Nanobody design against a SusC/RagA family outer membrane protein

The starting design is a 125-residue nanobody directed at a TonB-linked outer membrane protein of the SusC/RagA family, from Marinilabiliaceae. All structures and binding outcomes here come from prediction, and none has been measured.

Target sequence, possibly a single domain: MKKALLLFAMVTFMSMSSFTGEKNNKAKATVVAKTSINGSVMDETTGETLVGVEVILEGTDLKTYTDFDGHFTFDGVSVGKYTVNAKLISYNEIKGRELKVEASTHNHIAFKMKQANK

Starting nanobody: QVQLQESGGGLVQPGGSLRLSCAASGFTISTYDMGWFRQAPGKEREFVAASYARRGITNYADSVKGRFTISTDNAKNTVYLQMNSLNSGDTAVYYCAALPSSPDSKTKGRRRVYWGQGTQVTVSS

Folding the sequences together gives this model.
Amino acid sequence: MKKALLLFAMVTFMSMSSFTGEKNNKAKATVVAKTSINGSVMDETTGETLVGVEVILEGTDLKTYTDFDGHFTFDGVSVGKYTVNAKLISYNEIKGRELKVEASTHNHIAFKMKQANK
Amino acid sequence: QVQLQESGGGLVQPGGSLRLSCAASGFTISTYDMGWFRQAPGKEREFVAASYARRGITNYADSVKGRFTISTDNAKNTVYLQMNSLNSGDTAVYYCAALPSSPDSKTKGRRRVYWGQGTQVTVSS
């Protein structure tokens, strides 16, 4: 009796709290599909990693820049299809690169950029 | 022996200005891409500005464009970040970074990034 009552109280109340907090549960359930994108940018001709490349997920507020290793990360990305743009001074801009973001943890994209006037 | 030493951080009011300095030793900044990155509490380190020595150009993150200016003084082997119109979103530890700007040779796969220790910038009333 004592043990069963304790188990019911803890489990049911936690579950009921989740149910009664429907607003919070809905918000968290919506965010469950969040994942990340990891990528890299290099010079197409030399293979040199490119720092400070502006990377934009079109149609979102998400913008980042490559680090000194040429790497970038977007966190908190919802599952979906995105168009990714990459821009760096003295390089031809990459526009319209499509990326399908899935719930997996391995959403990776690599850019090879050509120097402008080369 | 490569060393980067930042200075000039501190507490500043919103709308105020600060100038960060990064003194380099063990290499000549004129052959390096020099940059500023920042890290706010609980966030990933993010790009702020870069000076690409061999190309003679600068680049900025959109969030600081028009407010921040990177510059270099080759005689003092020092890179600067002038920060104007500061707001609370600029509160972070600011790091100076250096990367050899040579595009060729045997160092391609070994291009080591050198980092300073960071200087705190706090924008608060």
């Amino acid at each position: 009796m004592k043990k069963a009552l304790l188990l019911f109280a803890m489990v049911t109340f936690m579950s009921m709290s989740s149910f009664t907090g429907e607003k919070n549960n809905k918000a968290k359930a919506t965010v469950v599909a969040k994942t990340s994108i990891n990528g890299s940018v290099m010079d197409e001709t030399t293979g040199e990693t490119l720092v400070g490349v502006e990377v934009i997920l079109e149609g979102t507020d998400l913008k980042t820049y490559t680090d000194f290793d040429g790497h970038f990360t977007f966190d908190g990305v919802s599952v979906g299809k995105y168009t990714v743009n990459a821009k760096l001074i003295s390089y031809n801009e990459i526009k319209g690169r499509e990326l399908k973001v899935e719930a997996s943890t391995h959403n990776h994209i690599a850019f090879k950029m050509k120097q402008a006037n080369k | 022996q490569v060393q980067l030493q930042e200075s000039g951080g501190g507490l500043v009011q919103p709308g105020g200005s600060l100038r960060l300095s990064c003194a380099a030793s063990g290499f000549t900044i004129s052959t390096y891409d020099m940059g500023w990155f920042r890290q706010a509490p609980g966030k990933e380190r993010e790009f702020v500005a870069a000076s690409y020595a061999r190309r003679g150009i600068t680049n900025y993150a959109d969030s600081v464009k028009g407010r921040f200016t990177i510059s270099t003084d080759n005689a003092k082997n020092t890179v600067y970040l002038q920060m104007n119109s500061l707001n609370s979103g600029d509160t972070a530890v600011y790091y100076c970074a250096a990367l050899p700007s040579s595009p060729d040779s045997k160092t391609k796969g070994r291009r080591r990034v050198y980092w300073g220790q960071g200087t705190q910038v706090t924008v608060s009333s």

Residues are numbered sequentially along each chain, without an antibody numbering scheme. The nanobody engages the target with both its framework and its CDR loops. Framework F37 lies against target D67 and F68, and CDR3 residues A97, L99 and V113 also gather around that phenylalanine. Framework F47 and A61 rest on target Y65, while binder D62 hydrogen-bonds to Y65 through backbone and forms a salt bridge with target K63. In CDR2, Y52 and N59 hydrogen-bond to the backbone of target V51 and G52, respectively. Binder D33, E44 and D62 sit near like charges, at target E48, D75 and E54.

Each step mutates the nanobody and is compared with the best design so far.

Step 1. With A97->K and P103->L in CDR3, predicted binding is weaker. A97 rests against target F68, whereas P103 has no lasting contact. The variant cannot be placed reliably, so its contacts are unknown. A long, charged lysine may fit poorly beside the aromatic ring, though losing the proline could also matter.

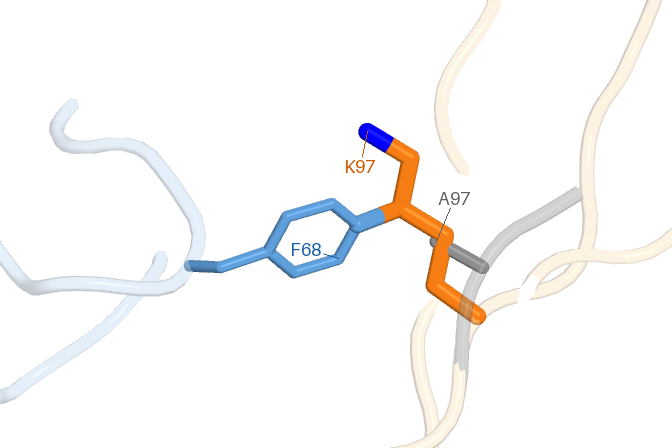
A97->K beside target F68, with the old side chain in gray, the new one in orange and target residues in blue. Only one of the repeated predictions is pictured each time, with dashes for its possible hydrogen bonds; the text counts only contacts that most of the models share.

Step 2. The CDR3 pair K108->I and R111->S ranks worse in the prediction. K108 has no steady partner, and R111 only grazes target E48 and T49. No dependable binding arrangement emerges for the variant. Removing positive charge near an acidic target loop is a plausible cause.

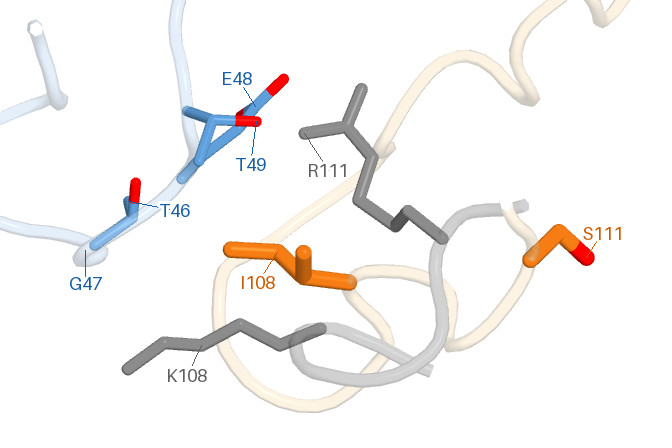
K108->I and R111->S, laid onto the earlier design's pose, with target T46, G47, E48 and T49.

Step 3. Combining N59->Y in CDR2 with P103->R in CDR3 reduces predicted binding. The variant's position is uncertain. Tyrosine is much larger than asparagine and probably cannot reproduce its hydrogen bond to the backbone of target G52, but the proline mutation may share responsibility.

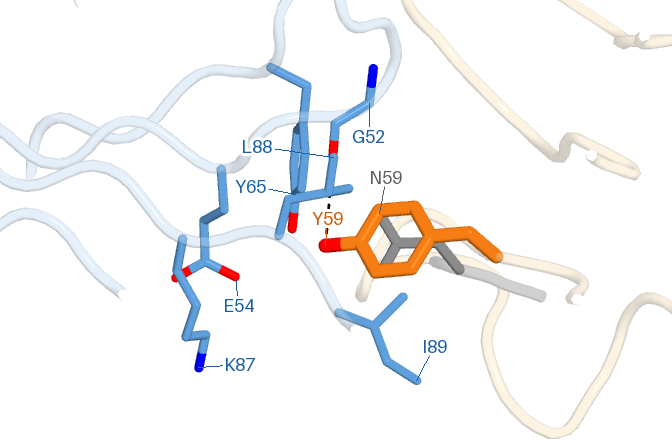
N59->Y among target residues including G52, Y65, L88 and I89.

Step 4. For Y52->I in CDR2 and A97->L in CDR3, the predicted effect is negative, and the model settles on no trustworthy complex. Y52 lies against target V51 and hydrogen-bonds to its backbone, which an isoleucine side chain cannot do. Leucine may also crowd target F68, where alanine fits. Either could account for the loss.

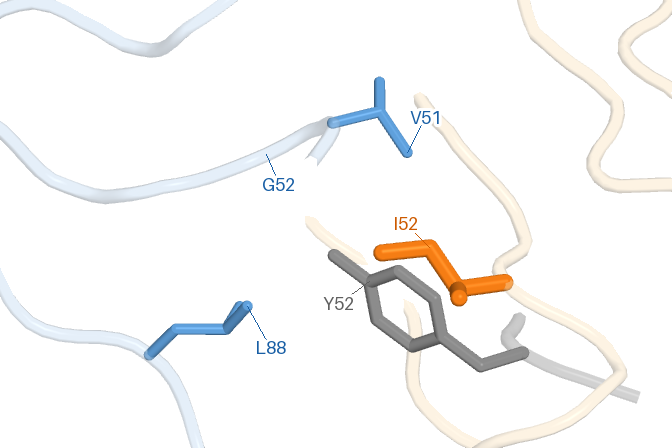
Y52->I with target V51, G52 and L88.

Step 5. D33->L in CDR1, together with P103->Q in CDR3, comes out behind in the prediction. Removing an acid near target E48 might seem helpful, yet the variant has no convincing placement. Every replacement of P103 up to here has come with a second mutation, so the proline's own role is unresolved.

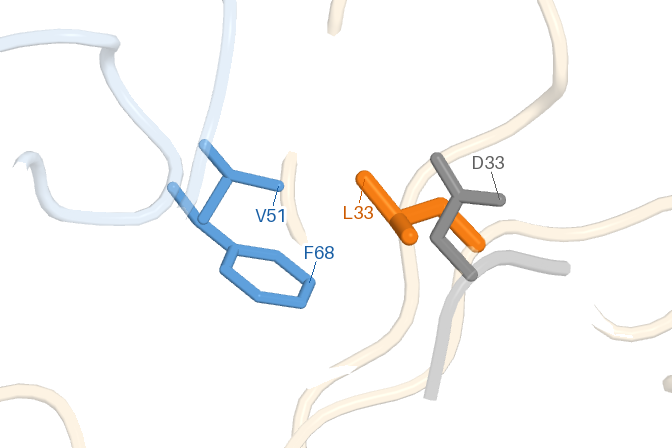
D33->L with target V51 and F68.

Step 6. R55->L in CDR2 and L99->V in CDR3 leave predicted binding about unchanged. Leucine settles against target Y91, which the arginine only brushes, and valine keeps the contact with target F68. Binder R111 also gains a hydrogen bond to the backbone of target T49. These added contacts bring no net gain, and the starting design stays.

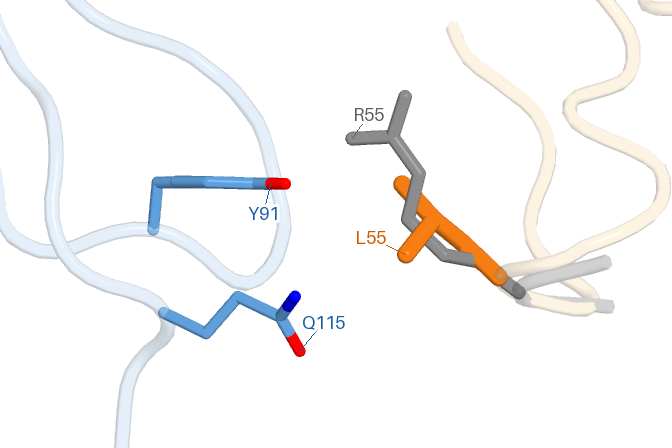
R55->L with target Y91 and Q115, the old binder laid onto the new pose.

Step 7. After R55->G in CDR2 and K108->R in CDR3, predicted binding is weaker. Neither original residue has a firm contact, and the variant's placement is unreliable, so contacts offer little explanation. Glycine may loosen CDR2, while the lysine-to-arginine exchange preserves charge.

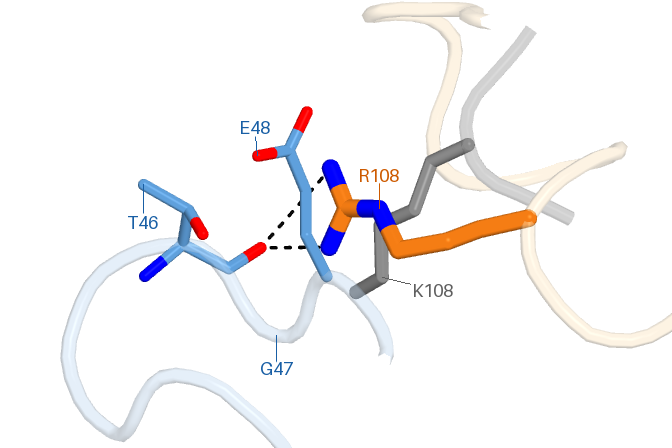
K108->R near target T46, G47 and E48.

Step 8. The single CDR3 mutation P100->K improves predicted binding. Neither proline nor lysine holds a steady contact with the target, but binder R111 gains a hydrogen bond to the backbone of target T49. That bond also appears in step 6 without benefit, so it is unlikely to be the whole explanation. A freer loop backbone or extra positive charge near an acidic surface may help. K100 is carried forward.

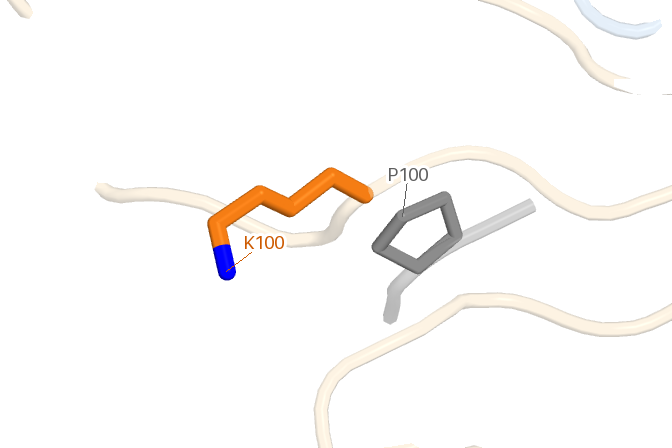
P100->K, with no target residue close enough to be drawn.

Step 9. N59->D in CDR2 makes predicted binding much weaker. In the best design so far, N59 hydrogen-bonds to the backbone of target G52 and nestles against target L88 and I89. The variant has no reliable placement. Aspartate is nearly the same shape, so the likely problem is chemical: it lacks the amide's hydrogen-bond donor and brings a charge to a hydrophobic spot.

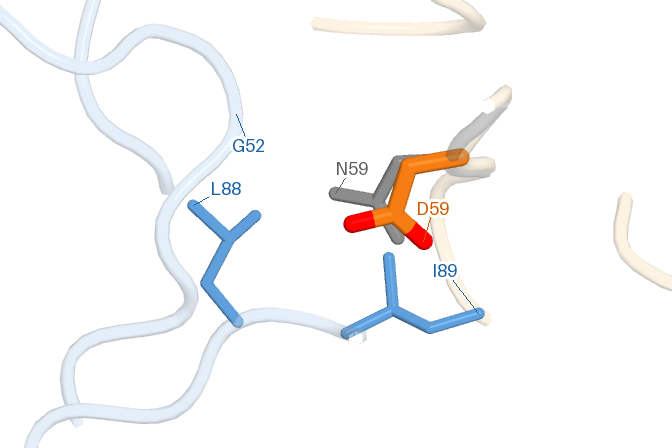
N59->D, laid onto the earlier design's pose, with target G52, L88 and I89.

Step 10. With L99->G and V113->I in CDR3, predicted binding is much stronger. Position 99 gives up most of its contact with target F68, isoleucine keeps the contact that valine had, and binder D33 and R111 now press against the ring too. Removing the leucine may make room for a better arrangement around F68, although this step cannot separate the mutations. Both are kept.

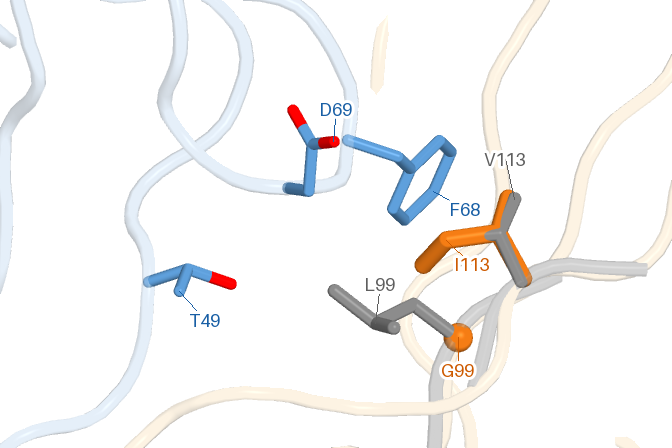
V113->I and L99->G with target T49, F68 and D69.

Step 11. G109->R and I113->V in CDR3 rank about the same in the prediction and are not adopted. G109 lightly touches target G47, E48 and T49, whereas arginine finds no stable partner. Valine still lies against target F68. Unless these mutations offset each other, this suggests that G99 supplies most of the gain in step 10.

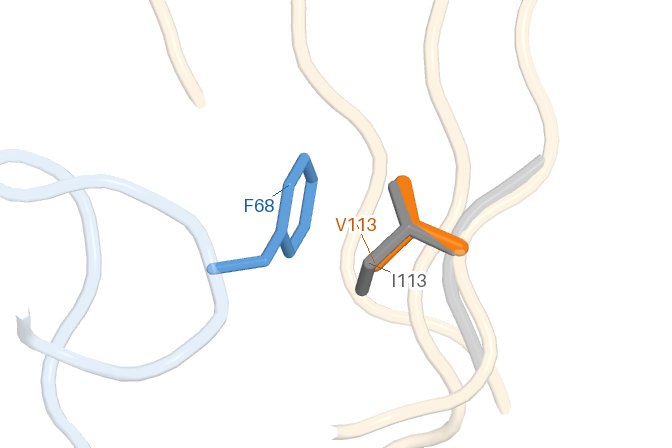
I113->V with target F68, the old binder laid onto the new pose.

Step 12. The predicted effect of G35->Y in CDR1 and S101->I in CDR3 is strongly negative. G35 just reaches target F68, and S101 just reaches target E48. The variant cannot be positioned with confidence. A tyrosine may overfill the space around F68, and isoleucine is an unpromising neighbor for glutamate, but their effects are not separated.

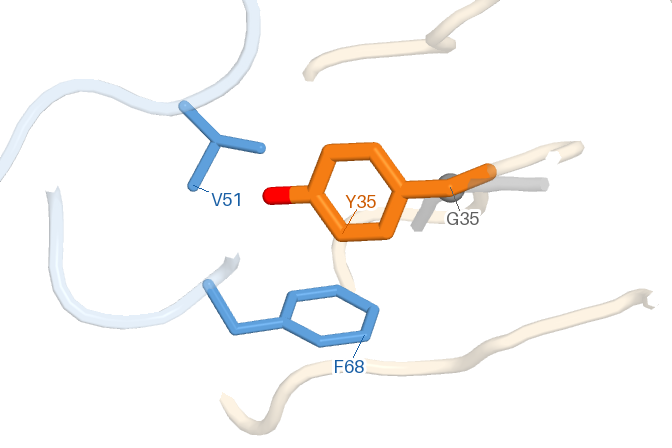
G35->Y with target V51 and F68.

Step 13. K108->R alone in CDR3 leaves predicted binding essentially unchanged. The lysine's faint contact with target G47 disappears, and arginine makes no lasting replacement. This hints that R55->G causes the loss in step 7, although the surrounding design now differs. K108 stays.

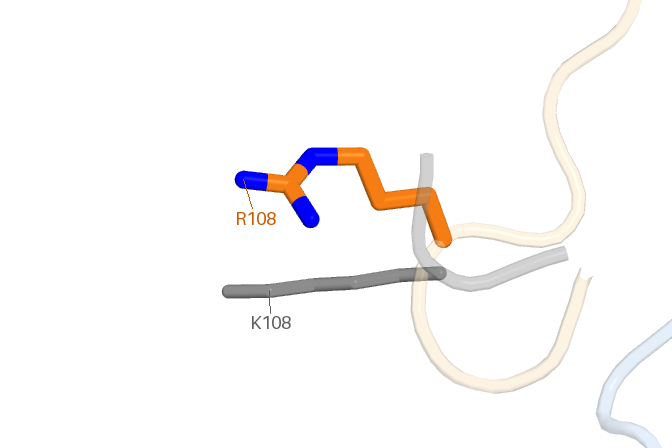
K108->R, with no target residue near enough to appear.

Step 14. Y52->D in CDR2 reduces predicted binding. Tyrosine lies against target V51 and hydrogen-bonds to its backbone, while the short, charged aspartate does neither. Binder R111 also loses its contact with target F68, suggesting that CDR2 helps support the arrangement of CDR3.

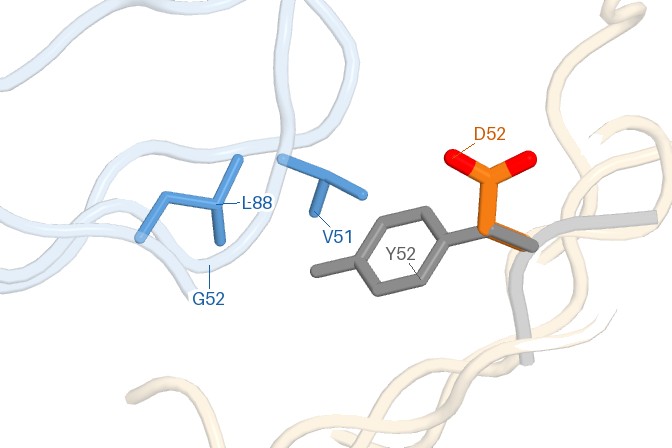
Y52->D with target V51, G52 and L88.

Step 15. G99->S with I113->L in CDR3 comes out far behind in the prediction. Both new side chains lie against target F68, but binder R111 no longer does. Even a serine may take up space that the arginine needs, or leucine's different branching may disturb the fit. Touching the ring is evidently not enough in itself.

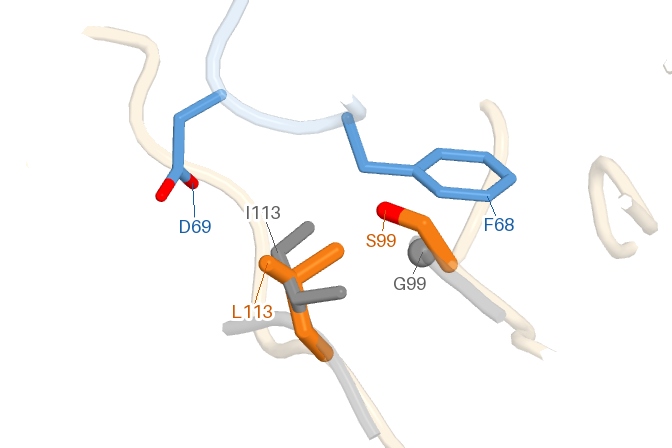
I113->L and G99->S with target F68 and D69.

Step 16. Predicted binding is improved by I57->T in CDR2 and A98->G in CDR3. Position 57 skims target I89 and S90 both before and after, as position 98 does target F68, so the contacts do not explain the gain. Threonine may suit a partly exposed site, or glycine may let CDR3 settle more easily. Both join the best design so far.

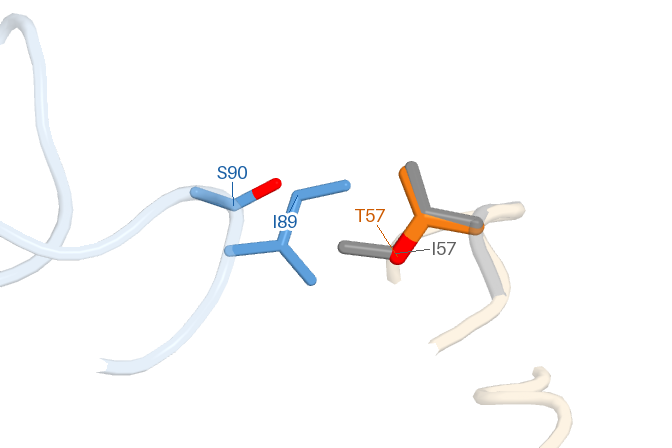
I57->T with target I89 and S90, the old binder laid onto the new pose.

Step 17. D33->S in CDR1 ranks far worse in the prediction. Serine removes the like-charge pairing with target E48, but scarcely reaches target F68, and the nanobody shifts. Binder I113 gains contact with target D69, while binder R111 loses its salt bridge to target E48, its hydrogen bond to the T49 backbone and its contact with F68. One inference is that D33 holds the arginine in place, which would outweigh the repulsion.

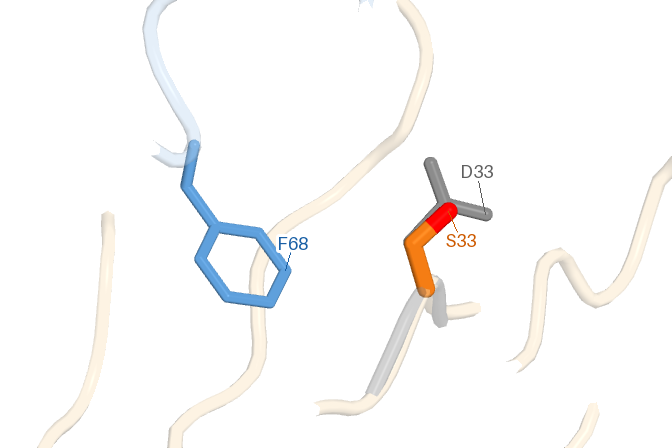
D33->S with target F68, the old binder laid onto the new pose.

Step 18. With Y52->Q in CDR2, predicted binding is weaker. Glutamine lies against target V51, and binder N59 gains contact with target L88, but the hydrogen bond to the V51 backbone is lost. Although glutamine can donate hydrogen bonds, it apparently lacks tyrosine's reach and rigidity here.

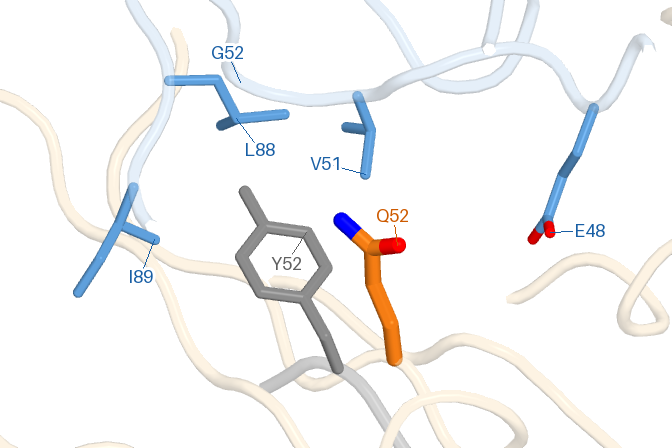
Y52->Q among target E48, V51, G52, L88 and I89.

The best design overall is the one from step 16, carrying I57->T, A98->G, L99->G, P100->K and V113->I. It ranks far better than the start in the prediction, and its interface is modelled with confidence.

Final nanobody: QVQLQESGGGLVQPGGSLRLSCAASGFTISTYDMGWFRQAPGKEREFVAASYARRGTTNYADSVKGRFTISTDNAKNTVYLQMNSLNSGDTAVYYCAGGKSSPDSKTKGRRRIYWGQGTQVTVSS

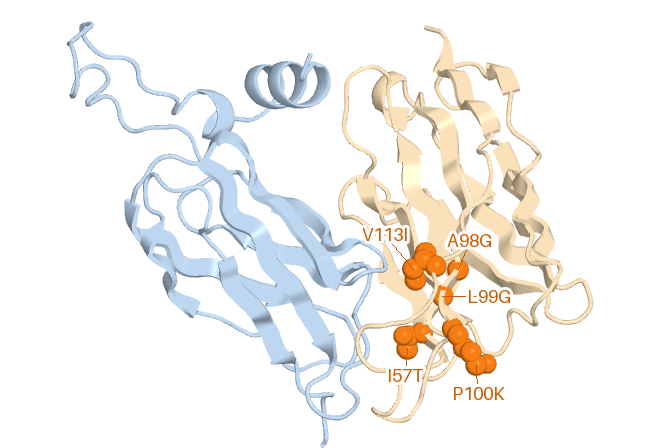
The whole final complex, with the target in pale blue, the binder in pale orange and the side chains that differ from the start as orange spheres.

The predictions favor a binder that fits closely around target F68 without crowding it. Binder F37, A97, D33, R111 and I113 surround the ring, with glycines at 35, 98 and 99 apparently leaving room. Isoleucine or valine appears acceptable at 113. Variants that enlarge 35, 97 or the glycine at 99 fare worse, though always alongside another mutation.

At the target loop from G47 to T49, the predictions favor a long, positive side chain that can also donate hydrogen bonds. Binder R111 forms a salt bridge with target E48 and hydrogen-bonds to T49. Binder R54 also pairs with E48, and binder G109 bonds backbone to backbone with target G47. Keeping binder D33 is favored despite its charge, as is lysine over proline at 100.

The backbone of target V51 and G52 is best served by neutral hydrogen-bonding side chains of the right length: tyrosine at binder 52 and asparagine at 59. Aspartate is disfavored at both, and glutamine does not substitute for the tyrosine. Binder R55 rests on and hydrogen-bonds to target Y91, though leucine appears tolerable there. Framework F47, A61 and D62 hold the area around target Y65 and K63 in both the starting and final models, but no step tests them.